The target was an MmcQ/YjbR family DNA-binding protein from Alphaproteobacteria.

Target sequence: MAVEIARVKALIATLPAVSSAPHFHRTAYRTPRKTFATLDEAGNDLNLMFDPDHRDFFCAQVPDAFSPVPGGWGRMGATRCDLAVVDEATLLSALTAAHRLAAPRTRRGPDRRA

Starting antibody Fv, with heavy (H:) and light (L:) chains each numbered sequentially: VH: EVKLHQSGAELVNPGASVKISCKAPGYLSNSYLFEWVKQRPGHGLEWIGEINSKTGKANYNEKFKDKATFTADTSSNTAYMQLSSLTSDDSAVYYCAKGNSRYWGQGTTVTVSS VL: DIELTQSPSSMYASLGERVTITCKASQDKPFFFNWFQQKPGKSPKTLIYHTTKLADGVPSRFSGSGSGQDYSLIISSLEFEDMGIYYCLQRRIGIATFGGGTKLELK

Predicted structure:
Amino acid sequence: MAVEIARVKALIATLPAVSSAPHFHRTAYRTPRKTFATLDEAGNDLNLMFDPDHRDFFCAQVPDAFSPVPGGWGRMGATRCDLAVVDEATLLSALTAAHRLAAPRTRRGPDRRA
Amino acid sequence: EVKLHQSGAELVNPGASVKISCKAPGYLSNSYLFEWVKQRPGHGLEWIGEINSKTGKANYNEKFKDKATFTADTSSNTAYMQLSSLTSDDSAVYYCAKGNSRYWGQGTTVTVSS
Amino acid sequence: DIELTQSPSSMYASLGERVTITCKASQDKPFFFNWFQQKPGKSPKTLIYHTTKLADGVPSRFSGSGSGQDYSLIISSLEFEDMGIYYCLQRRIGIATFGGGTKLELK
């Protein structure tokens, strides 16, 4: 049932416009707009930059794998995924959701046109 | 196999209300989501909505938002659905489910008579 | 506004046949897909949850697959006890939608 770190990276590589950079002991994965996930290879966990609605959804749907990040980040929606428990289809759904939330807006409203 | 225990069948008058209970065993207490499903005789399954027993947040199918009201009691691991202003269209078997629809109740038959 | 088209609405198949039942979402990829079997007078029984996971006690001849908008339940070799009505369910935030059902009858 677990997802190996190499497989996590492969799933992230399927998402468009992703860059990565070190962040303390984790690797931060970003769209051009912001970070959507951080990976702790040693701790075998992944943090997803969800909003509260997505946090609540995944925590309720797969409570064995997803939990709020402690503290203020968790209250804002950040969600921990346990890679030893989660299945690959669920992880891809979660990664895709976090990536979508972080994607740049490709279209501006009428009031913002130059 | 039936894992959730629902309250017994109800025979009620038009315009009345009914409250159906759904008790989960203690080993499912770490799953906070209860879902409710309607099935009229000879018809398919309709999703009514859900309640997160940890947060108290309920989400309703738009069709049922003025018909059904969800509550939950975390200490007894029991969810409730109240159906109001009953009509003959409300005569159905009502199921609860838990654990992302992995576990189902036995169903509660509601019959609305004149 | 999520619609879920399940096909076929009914079918007739022989023992040992490979059976495929499909569901198509009308919009963006749903987060999860589940599959259920229902026998007359019984509660639904979960076959597949979280898109591809086989529920406890469900025979390995059942599998779920899909991506994007297209999802399938596959019975690799039909058994007599597989007769019944099959439903899919798509999950999104705050809403879930059942397919219309597929009545599977044995020849």
């Amino acid at each position: 049932m677990a997802v190996e770190i190499a497989r996590v990276k492969a799933l992230i590589a399927t998402l468009p416009a992703v860059s990565s950079a070190p962040h303390f002991h984790r690797t931060a994965y970003r769209t051009p707009r912001k970070t959507f996930a951080t990976l702790d290879e040693a701790g075998n966990d992944l943090n997803l930059m969800f909003d509260p609605d997505h946090r609540d959804f995944f925590c309720a749907q797969v409570p064995d794998a997803f939990s709020p990040v402690p503290g203020g980040w968790g209250r804002m929606g950040a969600t921990r995924c346990d890679l030893a428990v989660v299945d690959e289809a669920t992880l891809l759904s979660a990664l895709t959701a976090a990536h979508r939330l972080a994607a740049p807006r490709t279209r501006r409203g009428p009031d913002r046109r130059a | 196999e039936v894992k959730l225990h629902q309250s017994g069948a109800e025979l009620v008058n038009p315009g009345a209300s009914v409250k159906i209970s759904c008790k989960a065993p203690g080993y499912l207490s770490n799953s906070y989501l209860f879902e409710w499903v309607k099935q009229r005789p000879g018809h398919g399954l309709e999703w009514i909505g859900e309640i997160n027993s940890k947060t108290g947040k309920a989400n309703y199918n738009e069709k049922f938002k003025d018909k059904a009201t969800f509550t939950a009691d975390t200490s007894s691991n029991t969810a409730y659905m109240q159906l109001s202003s009953l009509t003959s269209d409300d005569s159905a078997v009502y199921y609860c489910a838990k654990g992302n629809s992995r576990y189902w109740g036995q169903g509660t038959t509601v019959t609305v008579s004149s | 506004d999520i619609e879920l088209t399940q096909s076929p609405s009914s079918m007739y198949a022989s023992l040992g046949e490979r059976v495929t039942i499909t569901c198509k979402a009308s919009q963006d990829k749903p987060f999860f897909f589940n599959w259920f079997q229902q026998k007359p007078g019984k509660s639904p029984k979960t076959l597949i949850y979280h898109t591809t996971k086989l529920a406890d006690g469900v025979p390995s001849r059942f599998s779920g697959s899909g991506s994007g908008q297209d999802y399938s339940l596959i019975i690799s070799s039909l058994e007599f006890e597989d007769m019944g009505i099959y439903y899919c369910l798509q999950r999104r935030i705050g809403i879930a939608t059942f397919g219309g059902g597929t009545k599977l009858e044995l020849k």

Every structure and binding outcome described here was computed, not measured.

## Candidate 1: L:F31G/L:T52I

Model output for L:F31G/L:T52I: greatly impaired binding. The starting design remained the template, meaning the best design so far. In CDR-L1, L:Phe31 had packed against target Phe57, Phe58 and Ala97, its backbone hydrogen-bonded to target Ser93. L:Thr52 had only grazed target Ala89. The candidate had no reliable pose. Glycine removes the side chain and loosens the backbone, a plausible cause, although L:Ile52 may have contributed.

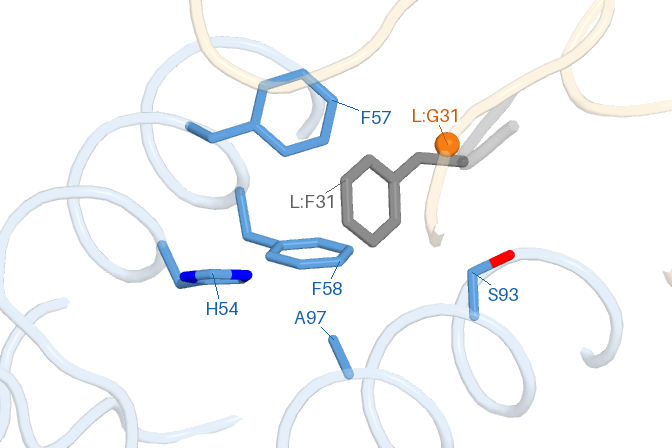
L:F31G beside target His54, Phe57, Phe58, Ser93 and Ala97, with the old side chain gray, the new one orange and the target blue. Dashes in these pictures mark polar contacts in a single prediction; the text goes by what most predictions agree on, which may be fewer bonds.

## Candidate 2: H:N100A/L:K29D

With H:N100A/L:K29D, the binder was predicted to bind more tightly, and it became the template. In CDR-H3, H:Asn100 had packed on target Gln61, which alanine scarcely reached. L:Lys29 had brushed target Leu92, whereas L:Asp29 lay at the edge of target Arg100. A negative charge suits an arginine neighbor, but the contact was faint and neither swap was tested alone.

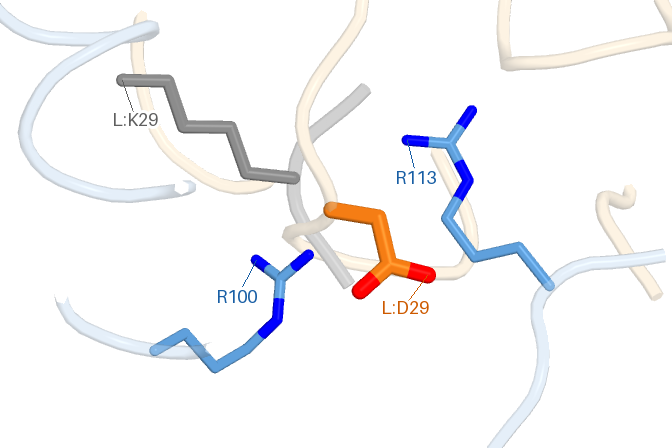
L:K29D near target Arg100 and Arg113, with the old binder laid onto the new pose.

## Candidate 3: H:A100L/L:P30V

With H:A100L/L:P30V, the predicted hold on the target loosened, so the template stayed. H:Leu100 restored packing on target Gln61, but L:Val30 lost the contact that proline had made with target Ala97. Either a greasy side chain against a polar amide or the loss of proline's rigidity could have been responsible.

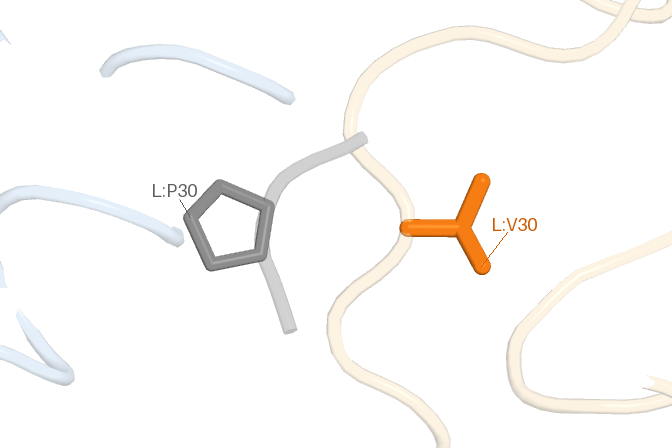
L:P30V, with the old binder laid onto the new pose and no target residue close enough to draw.

## Candidate 4: L:F31L/L:F32L

The model suggested that L:F31L/L:F32L left affinity far higher than before, and both swaps entered the template. L:Phe31 had by now only skimmed target Phe57 and Ser93. L:Leu31 packed on target His54, Phe57 and Phe58, and its backbone hydrogen-bonded to Ser93. L:Leu32 kept its predecessor's contacts with target Phe57, Gln61 and Thr90 but gave up Phe58 and Val62. L:Arg91 gained packing on target Gln61. Smaller, more flexible hydrophobic side chains may have let the loop settle against this aromatic helix face.

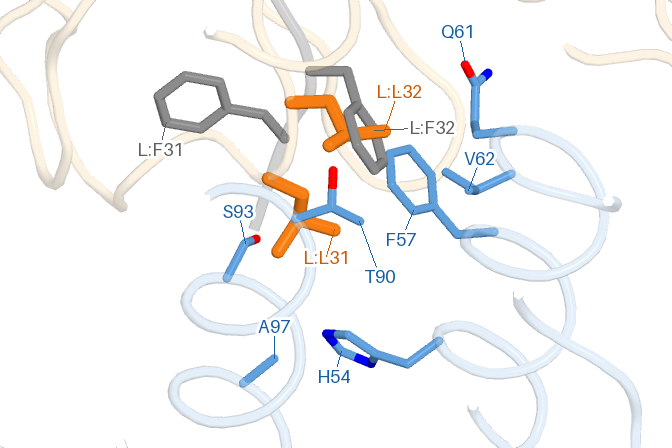
L:F31L/L:F32L among target His54, Phe57, Gln61, Val62, Thr90, Ser93 and Ala97.

## Candidate 5: L:H50N/L:I93K

Compared with the template, the binder carrying L:H50N/L:I93K showed a large loss of predicted affinity and was dropped. In CDR-L2, L:His50 had hydrogen-bonded to the backbone of target Gln61 and packed on Val62. In CDR-L3, L:Ile93 had rested on target Asp53, His54 and Phe57. No dependable pose emerged. Shorter asparagine might have missed the backbone, and charged lysine might have suited the aromatic rings poorly.

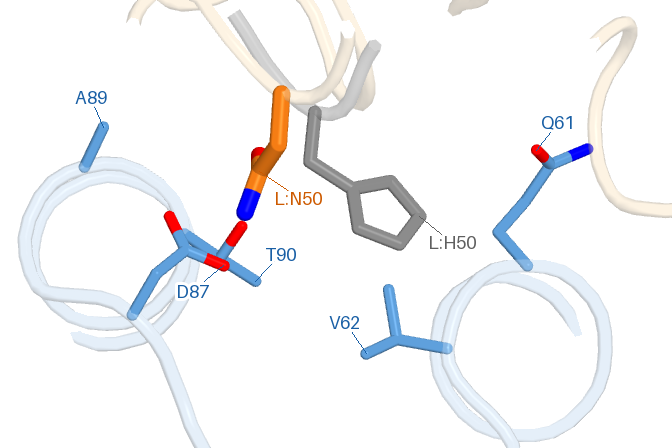
L:H50N near target Gln61, Val62, Asp87, Ala89 and Thr90, with the variant laid onto the earlier pose.

## Candidate 6: L:D28E/L:I93V

Model output for L:D28E/L:I93V: essentially unaltered binding, with neither swap kept. Neither acid at L:28 contacted the target steadily. L:Val93 packed on target Asp53, His54 and Phe57 as isoleucine had, suggesting that a slightly smaller branched hydrophobe sufficed.

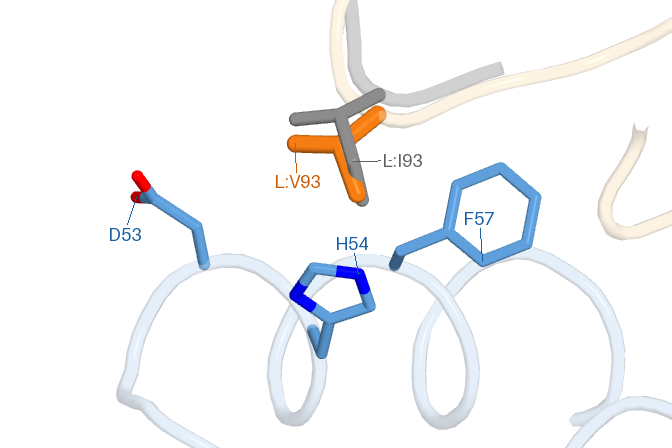
L:I93V beside target Asp53, His54 and Phe57.

## Candidate 7: L:L31F/L:T51I

With L:L31F/L:T51I, the binder was expected to bind far less tightly, and the template stood. L:Phe31 kept leucine's contacts and added target Ala97, while L:Ile51 packed on target Ala89, which threonine had barely reached. However, L:Leu32 left target Thr90. The extra bulk may have unseated the loop, a reminder that added contact need not mean a better fit.

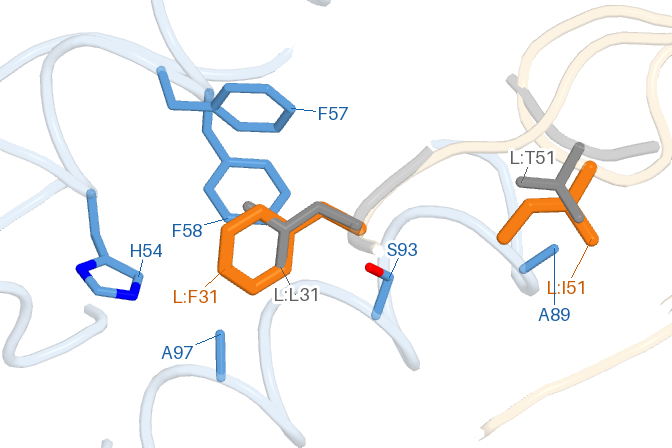
L:L31F/L:T51I with target His54, Phe57, Phe58, Ala89, Ser93 and Ala97.

## Candidate 8: H:L33M/L:L31F

With H:L33M/L:L31F, the modelled hold loosened sharply, and the pair was discarded. In CDR-H1, H:Met33 packed on target Ala60, which leucine had only brushed. L:Phe31 kept the backbone bond to target Ser93 but lost the packing on His54, Phe57 and Phe58. L:Thr52 left target Ala89, while the backbone of L:Asp28 bonded to target Arg100. Phenylalanine at L:31 had now accompanied large losses with different partners, pointing to a preference for leucine.

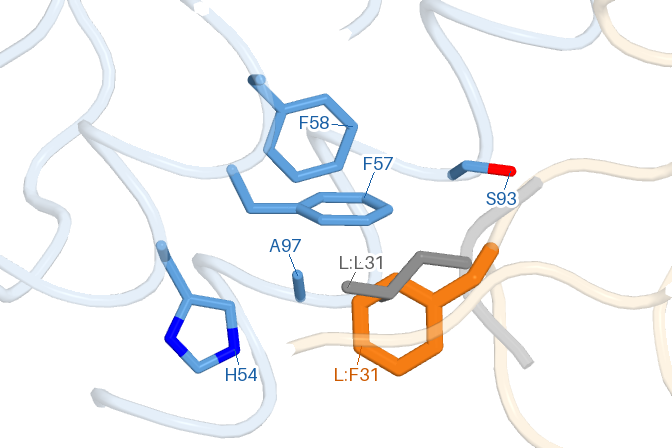
L:L31F near target His54, Phe57, Phe58, Ser93 and Ala97.

## Candidate 9: H:A100N/L:R91K

The model suggested that H:A100N/L:R91K left affinity about where it was, so the template stayed. H:Asn100, like alanine, hardly touched target Gln61. L:Lys91 retained arginine's packing on target Phe57 and hydrogen-bonded to Gln61, as did H:Glu50. L:His50 traded the target Gln61 backbone for Asp87, L:Leu32 traded target Thr90 for Val62, and L:Thr52 left target Ala89. These gains and losses seemed to cancel.

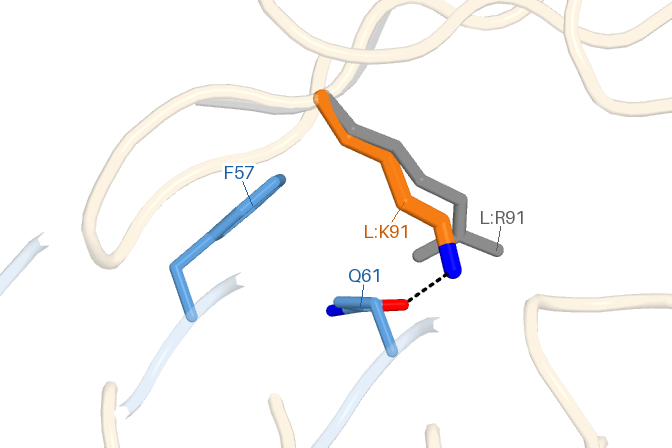
L:R91K beside target Phe57 and Gln61.

## Candidate 10: H:L33F/L:T51S

Relative to the template, the binder carrying H:L33F/L:T51S lost predicted affinity and was set aside. H:Phe33 packed more fully on target Ala60, and L:Ser51, like threonine, only grazed target Ala89. L:Lys53 reached target Met1, but L:Leu32 and L:Thr52 came away from target Thr90 and Ala89. The larger heavy-chain residue may have levered the light chain out of place.

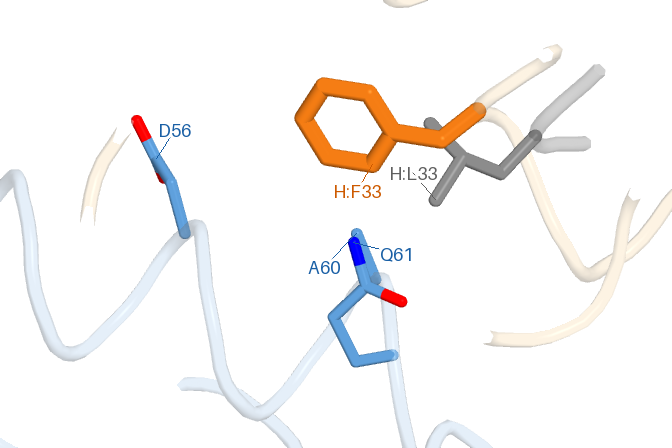
H:L33F near target Asp56, Ala60 and Gln61.

## Candidate 11: L:R91N/L:A96S

Model output for L:R91N/L:A96S: much the same binding, and no new template. L:Asn91 still packed on target Phe57, though no longer on Gln61. Neither alanine nor serine at L:96 made steady contact. The positive charge at L:91 therefore seemed dispensable.

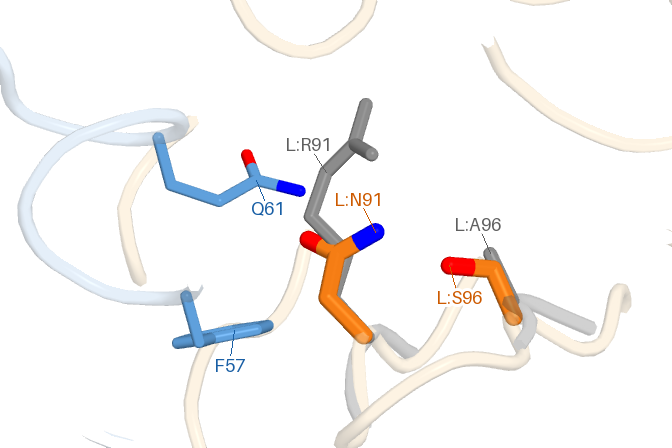
L:R91N/L:A96S with target Phe57 and Gln61.

## Candidate 12: L:H50L/L:R92Y

With L:H50L/L:R92Y, the binder appeared in the model to bind much less tightly and was not kept. Leucine's side chain cannot form histidine's hydrogen bond, and L:Leu50 merely skimmed target Val62, Asp87, Ala89 and Thr90. L:Tyr92, like arginine, barely met target Phe57. The backbone of H:Ala100 bonded to target Gln61, but light-chain packing was lost at target Gln61, Ala89 and Thr90. Removing histidine seemed the likelier cause.

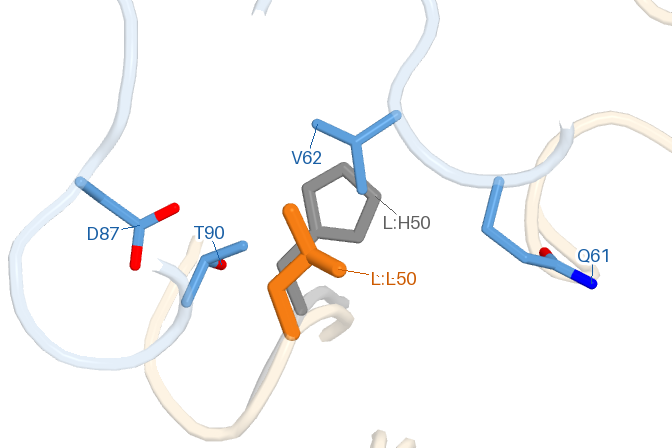
L:H50L near target Gln61, Val62, Asp87 and Thr90.

## Candidate 13: H:N30Y/L:L31T

With H:N30Y/L:L31T, the computed hold weakened greatly, leaving the template in place. H:Tyr30 packed on target Pro63, which asparagine had just brushed. L:Thr31 preserved the backbone bond to target Ser93 but lost His54, Phe57 and Phe58, probably being too short and polar to cover their rings. L:Thr52 also left target Ala89. A salt bridge from L:Asp28 to target Arg100 and packing of L:Pro30 on target Ala97 did not compensate.

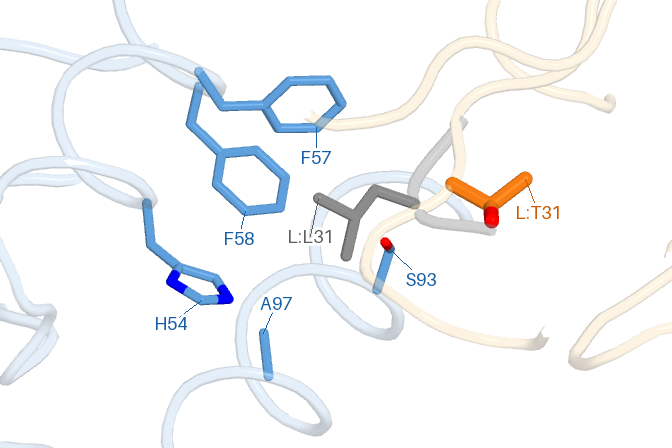
L:L31T near target His54, Phe57, Phe58, Ser93 and Ala97.

## Candidate 14: H:A100L/L:R91S

The model suggested that H:A100L/L:R91S lowered affinity, and neither swap was carried forward. H:Leu100 again packed on target Gln61, while L:Ser91 kept only target Phe57. L:His50 lost its bond to the target Gln61 backbone, and L:Leu32 left target Thr90. Since L:Asn91 had been tolerated without reaching Gln61, suspicion fell on H:Leu100, also present in candidate 3.

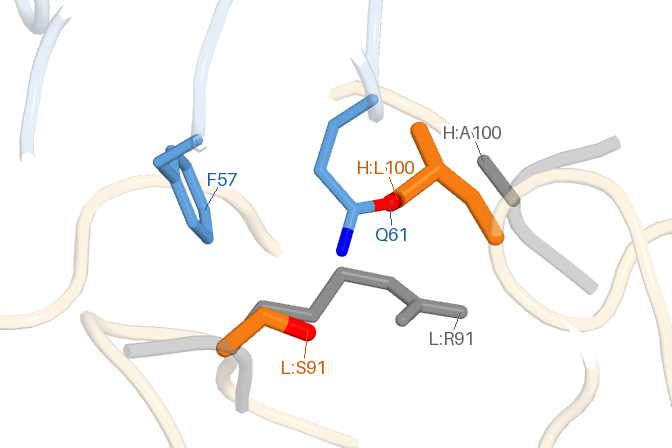
H:A100L/L:R91S beside target Phe57 and Gln61.

## Candidate 15: L:P30V/L:K53N

Against the template, the binder carrying L:P30V/L:K53N showed no real change in predicted affinity and was not adopted. L:Pro30 had no steady contact in this template, and valine only grazed target Ser93. L:Asn53 kept lysine's packing on target Asp87 and added a hydrogen bond, while L:Asp28 gained a salt bridge and a backbone bond to target Arg100. These polar contacts may have gained little because they competed with water.

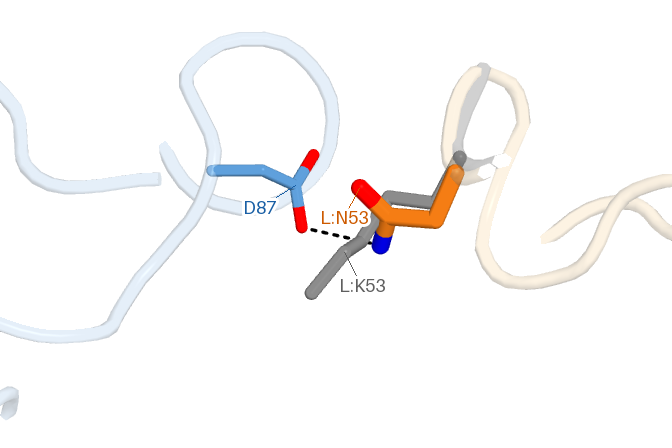
L:K53N beside target Asp87.

## Candidate 16: L:H50Y/L:R92T

Model output for L:H50Y/L:R92T: severely impaired binding, so the template stayed. L:Tyr50 abandoned target Gln61 and Val62 for Ala89, Thr90 and Ser93, and L:Thr92 lost arginine's faint touch on target Phe57. The pose shifted: H:Ser31 engaged target Gln61, while L:Leu32 left target Gln61 and Thr90 and L:Thr52 left target Ala89. Tyrosine was probably too long to reproduce histidine's bonding geometry.

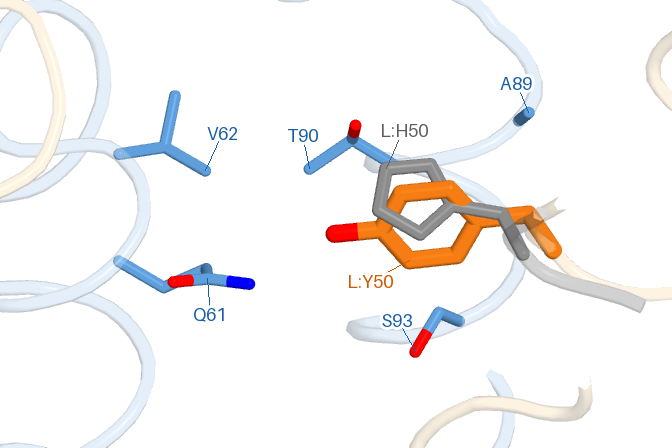
L:H50Y with target Gln61, Val62, Ala89, Thr90 and Ser93, the old binder laid onto the new pose.

## Candidate 17: L:T51A/L:R91G

With L:T51A/L:R91G, the binder was predicted to bind far less tightly and was dropped. L:Ala51 lost a marginal contact with target Ala89, and L:Gly91 released both target Phe57 and Gln61. The pose moved, taking L:His50 off target Gln61 and L:Leu32 off target Gln61 and Thr90. The H:Ala100 backbone bonded to target Gln61, but L:Arg92 came near the like-charged target Arg100. Every other residue tried at L:91 had packed on target Phe57, suggesting that some side chain was needed there.

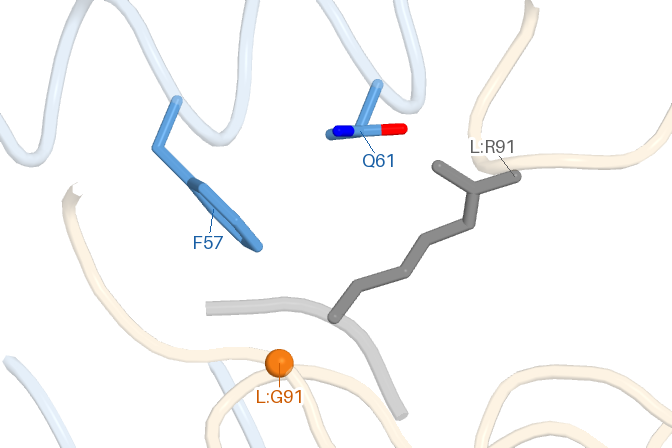
L:R91G near target Phe57 and Gln61.

## The final design and what the target favored

The best design was candidate 4, carrying H:N100A/L:K29D/L:F31L/L:F32L. Its modelled interface was confident, and its predicted binding was far better than at the start.

Final sequence: VH: EVKLHQSGAELVNPGASVKISCKAPGYLSNSYLFEWVKQRPGHGLEWIGEINSKTGKANYNEKFKDKATFTADTSSNTAYMQLSSLTSDDSAVYYCAKGASRYWGQGTTVTVSS VL: DIELTQSPSSMYASLGERVTITCKASQDDPLLFNWFQQKPGKSPKTLIYHTTKLADGVPSRFSGSGSGQDYSLIISSLEFEDMGIYYCLQRRIGIATFGGGTKLELK

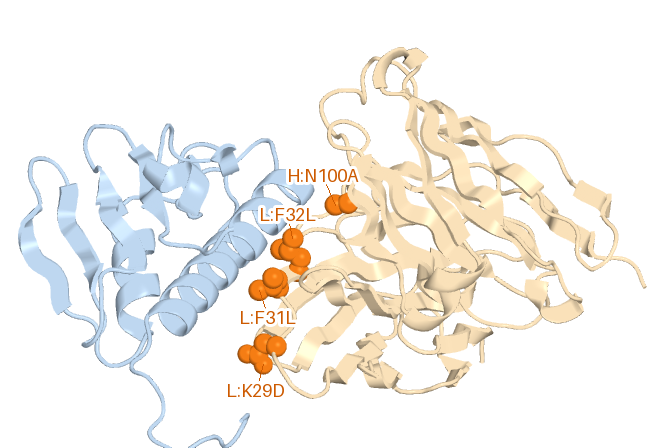
The final complex, with the target pale blue, the binder pale orange and side chains differing from the start as orange spheres.

The predictions favored a light-chain interface centered on target His54, Phe57, Phe58 and Gln61. They preferred medium-sized aliphatic side chains there: leucines at L:31 and L:32, and isoleucine or valine at L:93. Histidine at L:50, able to bond to the target Gln61 backbone and pack on Val62, was favored over every replacement tried. L:91 accepted arginine, lysine or asparagine against target Phe57.

At the rim, the preferred design had L:Asp29 in a salt bridge with target Arg100, L:Thr52 on target Ala89 and L:Lys53 on target Asp87, where asparagine also served.

Because swaps came in pairs, individual blame remained an inference. With that caution, the predictions favored avoiding glycine, threonine or phenylalanine at L:31, glycine at L:91, lysine at L:93, leucine at H:100 and added bulk at H:30 or H:33. New contacts at the edge did not repay a disturbed light-chain core.